The target was a bacterial ribonuclease, a PIN domain protein of the VapC toxin family: MTENTFVDTNIFVYFRDSADESKQTIASECLSKLWENKTGYISTQVLNEYFVTVTKKIRIPLSTSDAWSDIEELEKWNPVNMNFDLLKTAYQAISTYSLSWWDALIIAAANVCGCKSILSEDFSTEKDYFGIKVINPFVS

The starting binder was a nanobody, numbered here sequentially along its chain: QVQLQESGGGLVQPGGSLRLSCAASGTIGMFPSLGWYRQAPGKERELVASIFGDVLTDYAESVEGRFTISRDNVKNTLYLQMNSLKPEDTAMYYCRDMDEDSWGQGTQVTVSS

Modelled complex:
């Protein structure tokens, strides 16, 4: 991927979680390209969701110290801070589209970053939100 | 800011095996792009194998099927398992953190009868 891409939490979780090697490999390929090209974007919401998921919800949890080390590395992606202006943008998104509040916040963060795409398992790949395309890398 | 130290080199007969280790002092990170390079006398340093994260590996054609790169996140260590060694594998082997452009000091591998 050479265009600016917002990366949803589940991509990082699959990258870290060896329980599904096929999805881990796909996530690794996506993240390798985004890291190399410096075109990947995230938010502090992604960091919060990542920490909880990898320490509490995956089959083989990470220690809190390993999860924090990951957060420190993800800081290098310059995460956008969730603020009131992002809440306003998310509200506009739910007024226009049928979205959960949490997905609307992802759309808002991707919009602020100038992203053309969102990489996520949880969104429809046929949908476009304010000109931002959602890509599920796990479907062919 | 990460320091790398190779070990495990030595003298081995053709067809033999060695396992190189690269210990890191400091955090390698969540998204490491790590590699083994080698430099034979009179030649330029060349990439032998690389790994991104834990699973995404790549190999030079000359070593594919014979060498295996891996890492142990707990021990903060990068490995190169070298099998079916040939005289042309004789070189100084270096590990590298490709994101930080950090190099180890190298470990010598000599394959001769």
């Amino acid at each position: 991927m050479t265009e600016n891409t917002f990366v949803d939490t589940n991509i990082f979780v699959y990258f870290r979680d060896s329980a599904d090697e096929s999805k881990q490999t796909i996530a690794s390929e996506c993240l390798s390209k985004l890291w190399e090209n410096k075109t990947g974007y995230i938010s502090t919401q992604v960091l919060n969701e990542y920490f909880v998921t990898v320490t509490k919800k995956i089959r083989i949890p990470l220690s809190t110290s390993d999860a924090w080390s990951d957060i420190e590395e993800l800081e290098k992606w310059n995460p956008v801070n969730m603020n009131f202006d992002l809440l306003k943008t998310a509200y506009q998104a739910i007024s226009t589209y049928s979205l959960s509040w949490w997905d609307a916040l992802i759309i808002a963060a991707a919009n602020v970053c100038g992203c053309k795409s969102i990489l996520s398992e949880d969104f429809s790949t046929e949908k476009d939100y304010f000109g931002i395309k959602v890509i599920n890398p796990f479907v062919s | 800011q990460v320091q790398l130290q190779e070990s495990g080199g030595g003298l081995v007969q053709p067809g033999g095996s060695l396992r190189l280790s690269c210990a890191a002092s400091g955090t390698i990170g969540m998204f490491p792009s790590l590699g083994w390079y080698r430099q034979a006398p009179g030649k330029e340093r060349e990439l032998v194998a690389s790994i991104f994260g834990d699973v995404l590996t790549d190999y030079a054609e000359s070593v594919e099927g014979r060498f295996t790169i891996s890492r142990d996140n707990v021990k903060n260590t990068l490995y190169l398992q070298m099998n079916s060694l040939k005289p042309e594998d004789t070189a100084m082997y270096y590990c590298r953190d490709m994101d930080e452009d950090s190099w180890g000091q190298g470990t010598q591998v000599t394959v001769s009868s």

The site we will be looking at lay on the target's helices. It combined the hydrophobic Phe12, Phe15, Leu31, Trp35, Tyr50, Leu74 and Trp77 with polar and charged residues, among them Arg16, Gln24, Asp70 and Glu73. Each mutation's effect was inferred from modelling, so structures and outcomes alike were computed rather than measured.

Every variant was built on the best sequence so far, which I will call the working design. At the outset, the nanobody could not be placed on the target with any confidence.

## Variant 1: Met30Leu

Met30Leu, in the binder's CDR1, presumably made it a weaker binder than the starting design. Neither sequence had a reliable pose, so no contact could explain the difference, and methionine stayed.

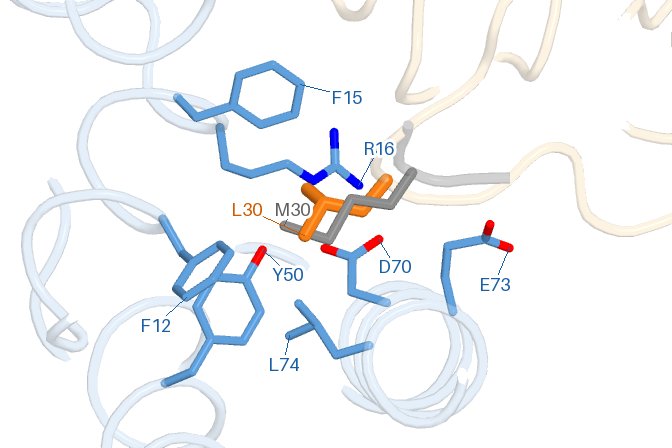
Met30Leu near the target's Phe15, Tyr50, Asp70 and Glu73, with the old side chain gray, the new one orange and target residues blue. Only one of the repeated predictions is pictured each time, with dashes for its possible hydrogen bonds; the text counts only contacts that most of the models share.

## Variant 2: Asp99Asn

Asp99Asn, in CDR3, brought a large gain in predicted affinity. The complex now had a credible pose, in which Asn99 lay against the target's Trp35 and hydrogen-bonded to it. A neutral amide is cheaper to bury than a carboxylate, which may be why it suited this aromatic neighbour. This became the working design.

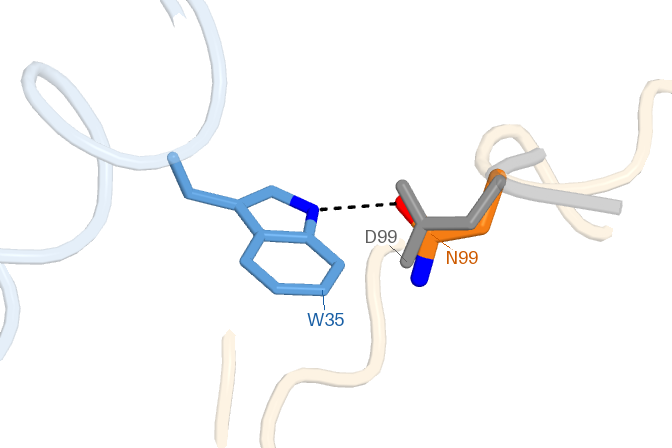
Asp99Asn beside the target's Trp35.

## Variant 3: Asp58Lys

With Asp58Lys, in CDR2, the target was expected to be held more weakly. Neither side chain made a lasting contact. Elsewhere, the binder's Met30 lost its packing against the target's Tyr50, Asp70 and Glu73 and leaned toward Arg16. Any effect was probably indirect, and the variant was set aside.

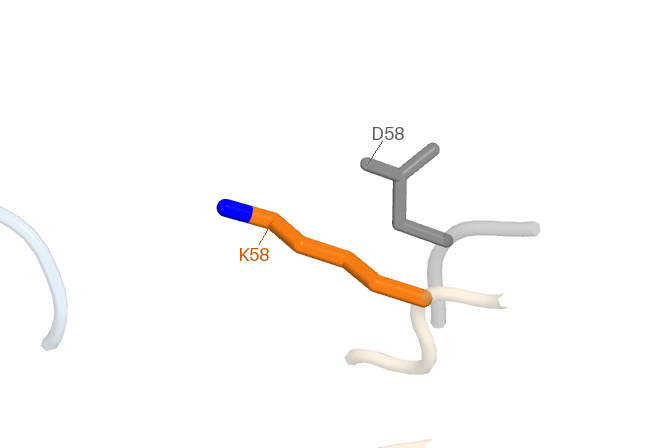
Asp58Lys, with no target residue near enough to be drawn.

## Variant 4: Phe31Tyr, Phe52Tyr and Asp54Glu

The modelled consequence of Phe31Tyr, Phe52Tyr and Asp54Glu together was greatly weakened binding, with no trustworthy pose left. In the working design, Phe31 nestled among the target's Phe12, Phe15, Trp35, Leu74 and Trp77, and Phe52 met Phe15, Leu31, Ser32 and Trp35. Asp54 only grazed Gln24.

Adding hydroxyls in such greasy surroundings could be costly, but we cannot divide the blame among three mutations. None was kept.

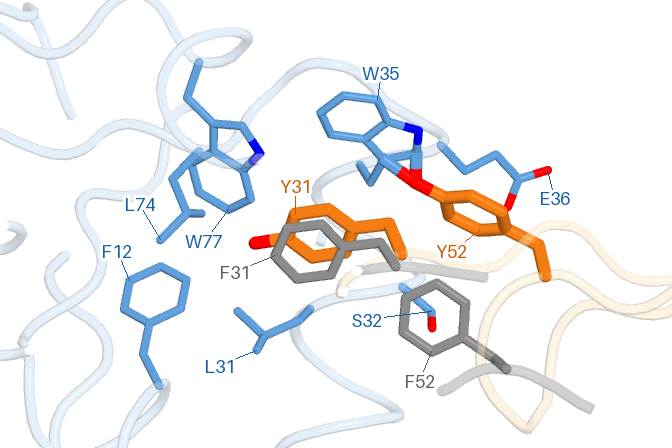
Phe31Tyr and Phe52Tyr with the target's Phe12, Leu31, Trp35, Leu74 and Trp77.

## Variant 5: Thr27Arg

In predicted binding, Thr27Arg left the nanobody about level with the working design. Threonine had no stable partner, whereas the longer arginine reached from CDR1 to the target's Ser69. That peripheral contact apparently added little, so Thr27 remained.

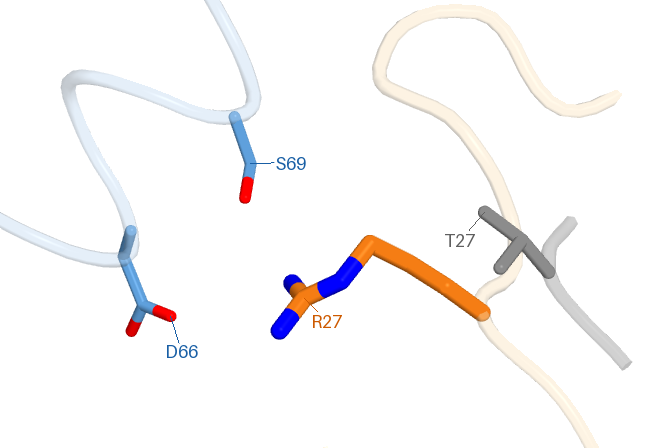
Thr27Arg near the target's Asp66 and Ser69.

## Variant 6: Pro32Ala, Asp54Tyr and Asp58Lys

Combining Pro32Ala, Asp54Tyr and Asp58Lys gave a gain in computed affinity. Positions 32 and 58 had no regular contact before or after. At 54, however, an aspartate that brushed the target's Gln24 became a tyrosine that packed against Phe15 and Arg16 and hydrogen-bonded to Arg16. The binder's Phe31 also picked up Glu73, while Met30 and Val55 gave up some packing.

Tyrosine offers both a flat ring and a polar tip, making it a plausible contributor, though this variant did not isolate it. All three mutations were carried forward, including Asp58Lys, which had been unfavorable alone.

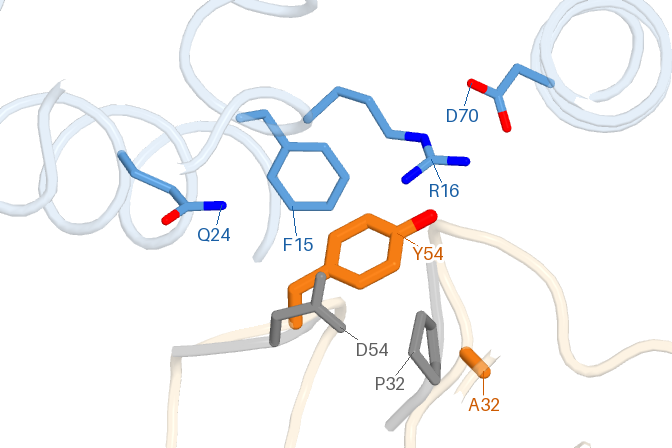
Asp54Tyr and Pro32Ala with the target's Phe15, Arg16, Gln24 and Asp70.

## Variant 7: Ile28Leu

With Ile28Leu, the model had the target held more tightly. Neither isomer touched it consistently, but the binder's Asn99 again showed its hydrogen bond and packing with the target's Trp35. Perhaps leucine altered how CDR1 settled, and with it the seating of the nanobody; the contacts did not show how. Leu28 joined the working design.

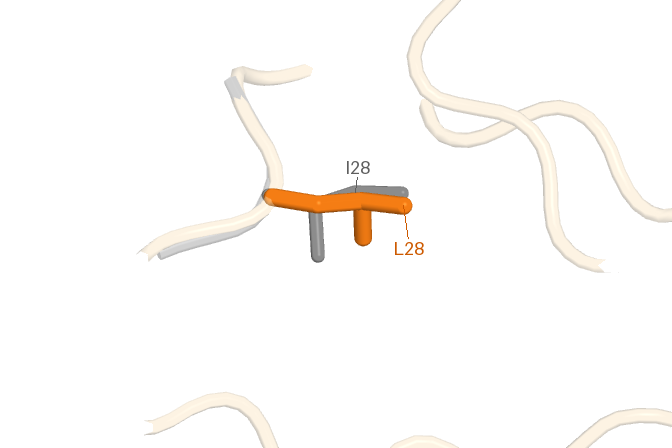
Ile28Leu, with no target residue within drawing range.

## Variant 8: Thr27Arg

The predicted consequence of Thr27Arg on this newer background was essentially preserved binding. Arginine again reached the target's Ser69, where threonine had made no contact, and the backbone of the binder's Met30 and Phe31 gained hydrogen bonds to Glu73. But Arg27 also sat near the target's Arg16, and that like charge may have offset any benefit. The mutation was not adopted.

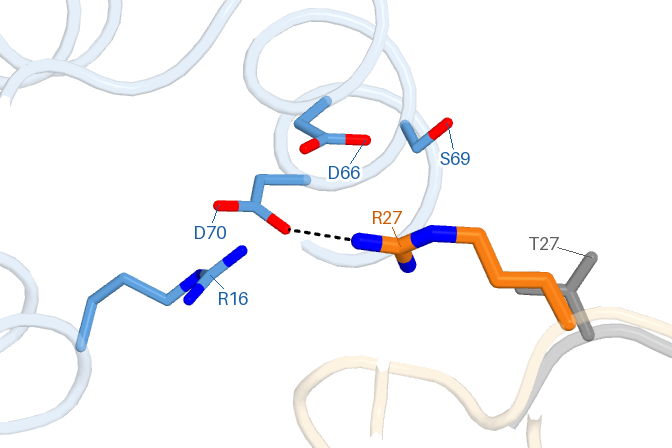
Thr27Arg with the target's Arg16, Asp66, Ser69 and Asp70.

## Variant 9: Tyr54Ala

Tyr54Ala presumably made the binder far inferior to the working design. Alanine merely skimmed the target's Gln24, losing the packing on Phe15 and Arg16 and the hydrogen bond, and the binder's Met30 shifted too. Here was a single mutation suggesting that the tyrosine side chain itself mattered, and Tyr54 stayed.

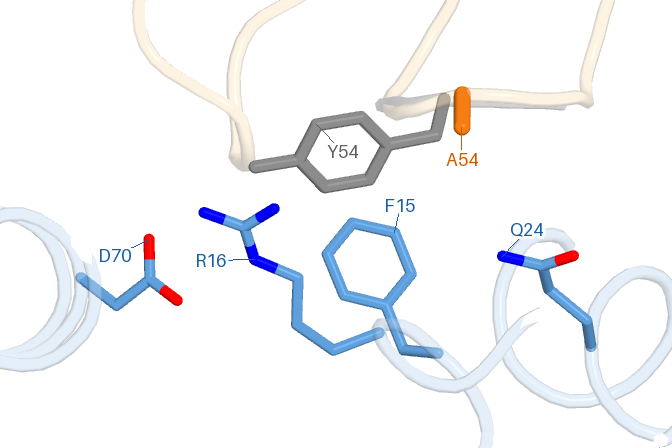
Tyr54Ala near the target's Phe15, Arg16 and Gln24.

## Variant 10: Gly29Ser, Phe31Leu and Leu56Tyr

Gly29Ser, Phe31Leu and Leu56Tyr together produced a large loss in predicted affinity. Some contacts grew: Ser29 packed against the target's Glu73, Tyr56 added Ser32 to leucine's contacts with Ser28 and Glu29, and the binder's Glu100 formed a salt bridge with Lys76.

But leucine at 31 no longer reached the target's Phe12, Trp35 or Trp77. My reading, unproven with three changes, is that gains at the rim could not replace that aromatic packing. The set was dropped.

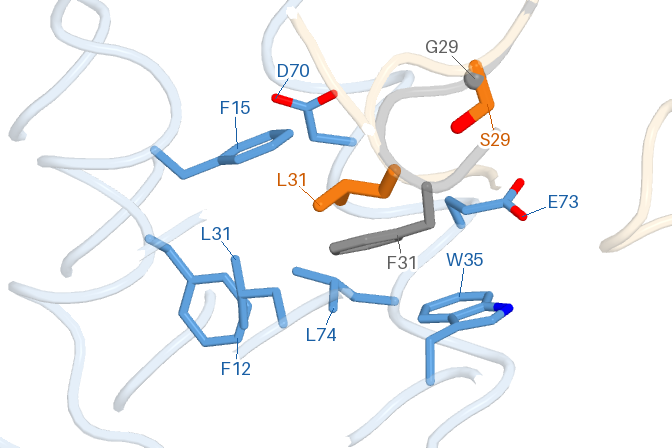
Phe31Leu and Gly29Ser with the target's Phe12, Phe15, Trp35, Glu73 and Leu74.

## Variant 11: Phe52Ser

With Phe52Ser, the computed hold on the target was far weaker. Serine kept none of the ring's contacts with the target's Phe15, Leu31, Ser32 and Trp35. The whole pose moved, and the binder's Phe31 came away from Phe12 and Phe15. The large side chain at 52 seemed to anchor the arrangement, and it was retained.

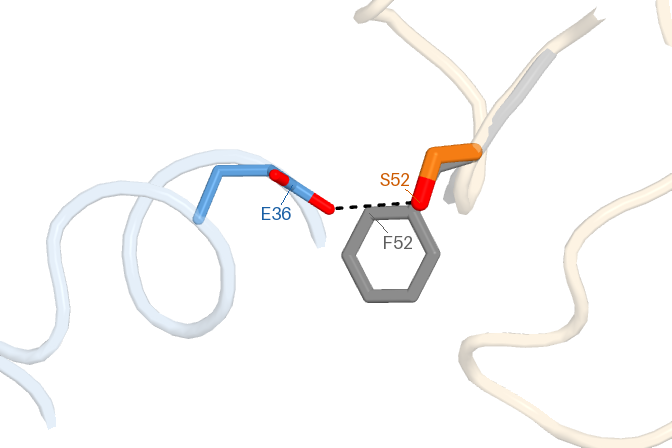
Phe52Ser near the target's Glu36, with the old binder laid onto the new pose.

## Variant 12: Val55Leu

The expected consequence of Val55Leu was sharply weakened binding. Both residues rested on the target's Gln24, so the local contacts did not explain it. Farther off, the binder's Phe31 lost Trp35, and Met30 lost its packing with Asp70 and Glu73. The extra length may have nudged the nanobody out of position. Valine stayed.

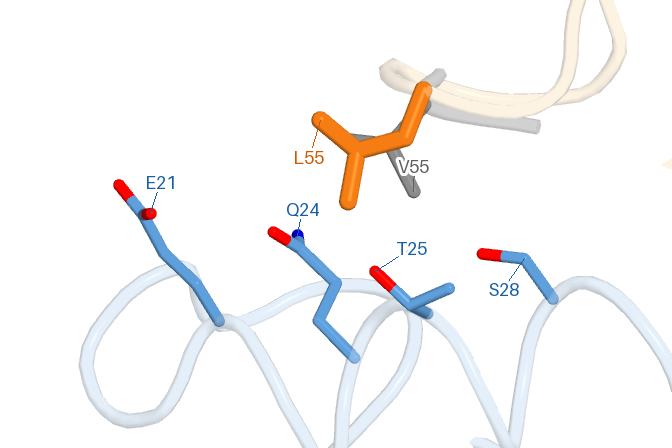
Val55Leu with the target's Glu21, Gln24, Thr25 and Ser28.

## Variant 13: Phe31Trp, Tyr54Leu and Val55Ile

Phe31Trp, Tyr54Leu and Val55Ile together were predicted to make a much poorer binder. Trp31 gained the target's Leu31 and a backbone hydrogen bond to Trp35, but lost packing against Trp35 and Trp77. Leu54 only grazed Phe15, Arg16 and Gln24, with no hydrogen bond, while Ile55 added Thr25. Any of the three could have contributed, and all were discarded.

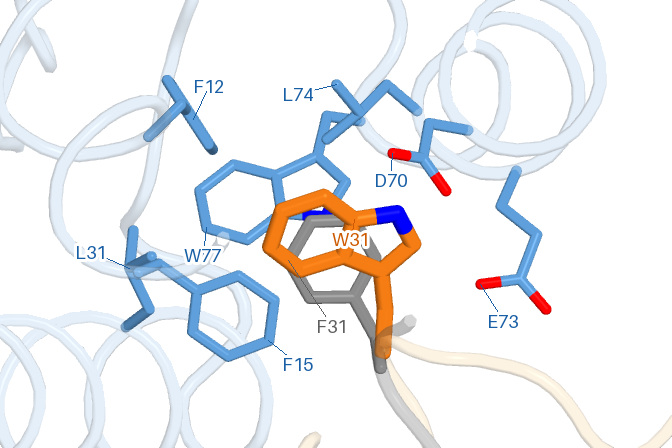
Phe31Trp among the target's Phe12, Phe15, Leu31, Leu74 and Trp77.

## Variant 14: Met30Asn

Met30Asn caused a large drop in modelled affinity. Methionine had stretched across the target's Phe15, Tyr50, Asp70 and Glu73. Asparagine traded that packing for hydrogen bonds, to Asp70 and, through its backbone, to Glu73, and the binder's Phe31 lost Trp77. Since leucine had also fared worse, albeit without a reliable pose, methionine's flexible, nonpolar reach may have been what counted. It was kept.

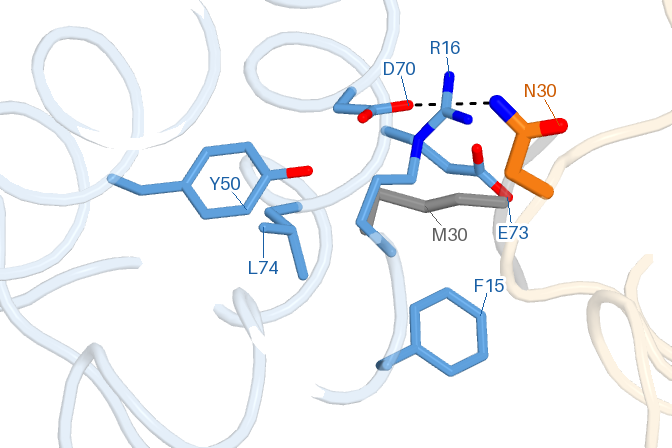
Met30Asn with the target's Phe15, Tyr50, Asp70 and Glu73.

## Variant 15: Tyr54His

With Tyr54His, the target was expected to be held much more loosely. Histidine made no persistent contact where tyrosine had engaged the target's Phe15 and Arg16, and the binder's Phe31 slipped off Trp35. An aromatic ring alone was apparently insufficient; tyrosine's length and hydroxyl probably mattered. The working design stood.

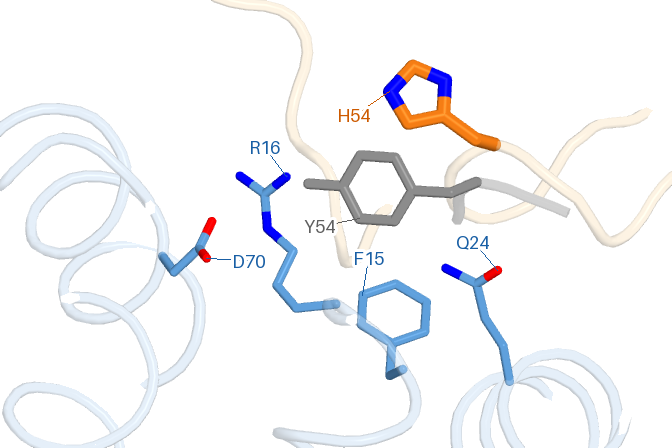
Tyr54His near the target's Phe15, Arg16 and Gln24.

## Variant 16: Gly29Asp, Gly53Met and Val55Ile

The computed consequence of Gly29Asp, Gly53Met and Val55Ile was severely weakened binding, and the pose became uncertain. The two glycines had lightly touched the target's Glu73 and Phe15, respectively, and Val55 had rested on Gln24. An acid near Glu73 could repel, and added bulk could crowd CDR2, but neither idea was tested separately. None was carried forward.

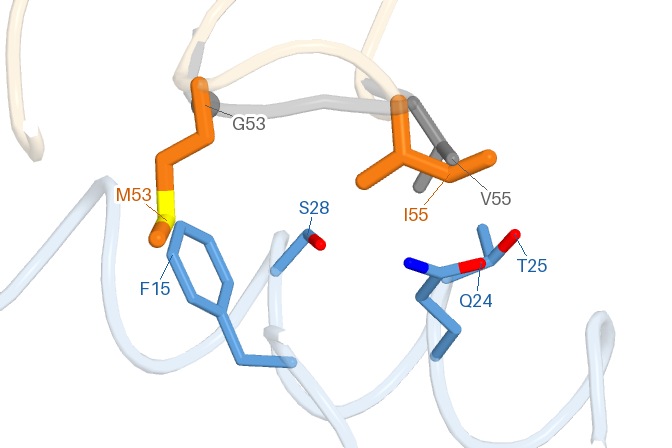
Val55Ile and Gly53Met near the target's Phe15, Gln24, Thr25 and Ser28, with the variant laid onto the earlier design's pose.

## Variant 17: Phe31Asn

Phe31Asn presumably left the binder far below the working design, and no dependable pose survived. This time position 31 changed alone. A small polar amide was probably unable to fill the hydrophobic hollow formed by the target's Phe12, Phe15, Trp35, Leu74 and Trp77, so phenylalanine stayed.

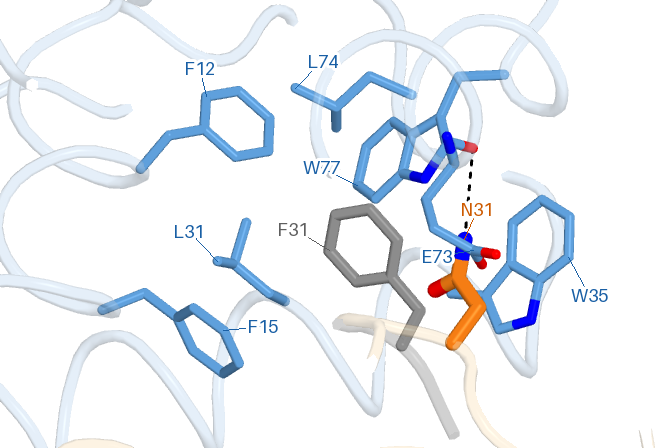
Phe31Asn with the target's Phe12, Phe15, Trp35, Leu74 and Trp77.

## Variant 18: Phe52Trp

Phe52Trp made little difference to predicted affinity. Tryptophan covered the same target residues, Phe15, Leu31, Ser32 and Trp35, although the binder's Asn99 lost its contacts with Trp35. The position seemed to tolerate a larger ring without profiting from it, and Phe52 remained.

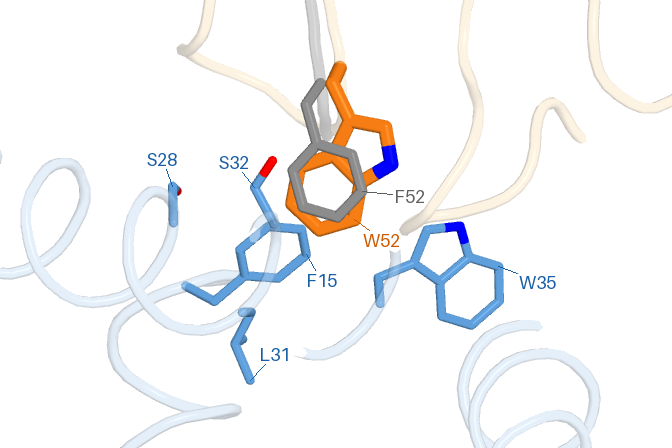
Phe52Trp against the target's Phe15, Leu31, Ser32 and Trp35.

## The design and its target

The best design overall was variant 7, carrying Ile28Leu, Pro32Ala, Asp54Tyr, Asp58Lys and Asp99Asn. It had a confidently modelled interface and was predicted to bind far better than the start.

Its sequence was: QVQLQESGGGLVQPGGSLRLSCAASGTLGMFASLGWYRQAPGKERELVASIFGYVLTKYAESVEGRFTISRDNVKNTLYLQMNSLKPEDTAMYYCRDMNEDSWGQGTQVTVSS

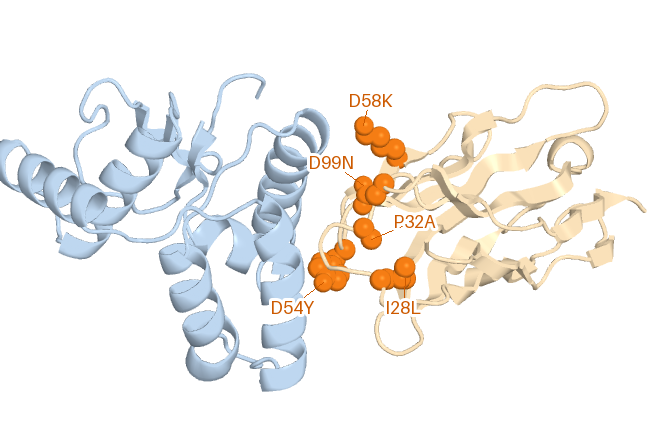
The whole final complex, with the target pale blue, the binder pale orange and side chains that differ from the start as orange spheres.

So what did this target want? The predictions favored an aromatic core on the binder: phenylalanine at 31 in the hydrophobic hollow, phenylalanine or tryptophan at 52 against the target's Phe15 and Trp35, and tyrosine at 54 to pack and hydrogen-bond with Arg16. Around that core they favored flexible methionine at 30, compact valine at 55 and neutral asparagine at 99. Leu56 rested on the target's Ser28 and Glu29, and leucine at 28 seemed to help indirectly.

The predictions argued against small polar residues at 30, 31 or 52, shorter side chains at 54 and leucine at 55. Replacing the glycines at 29 and 53 also warranted caution, though that was only tried in combination. Above all, they gave no support to trading hydrophobic packing in the core for extra polar contacts at the rim.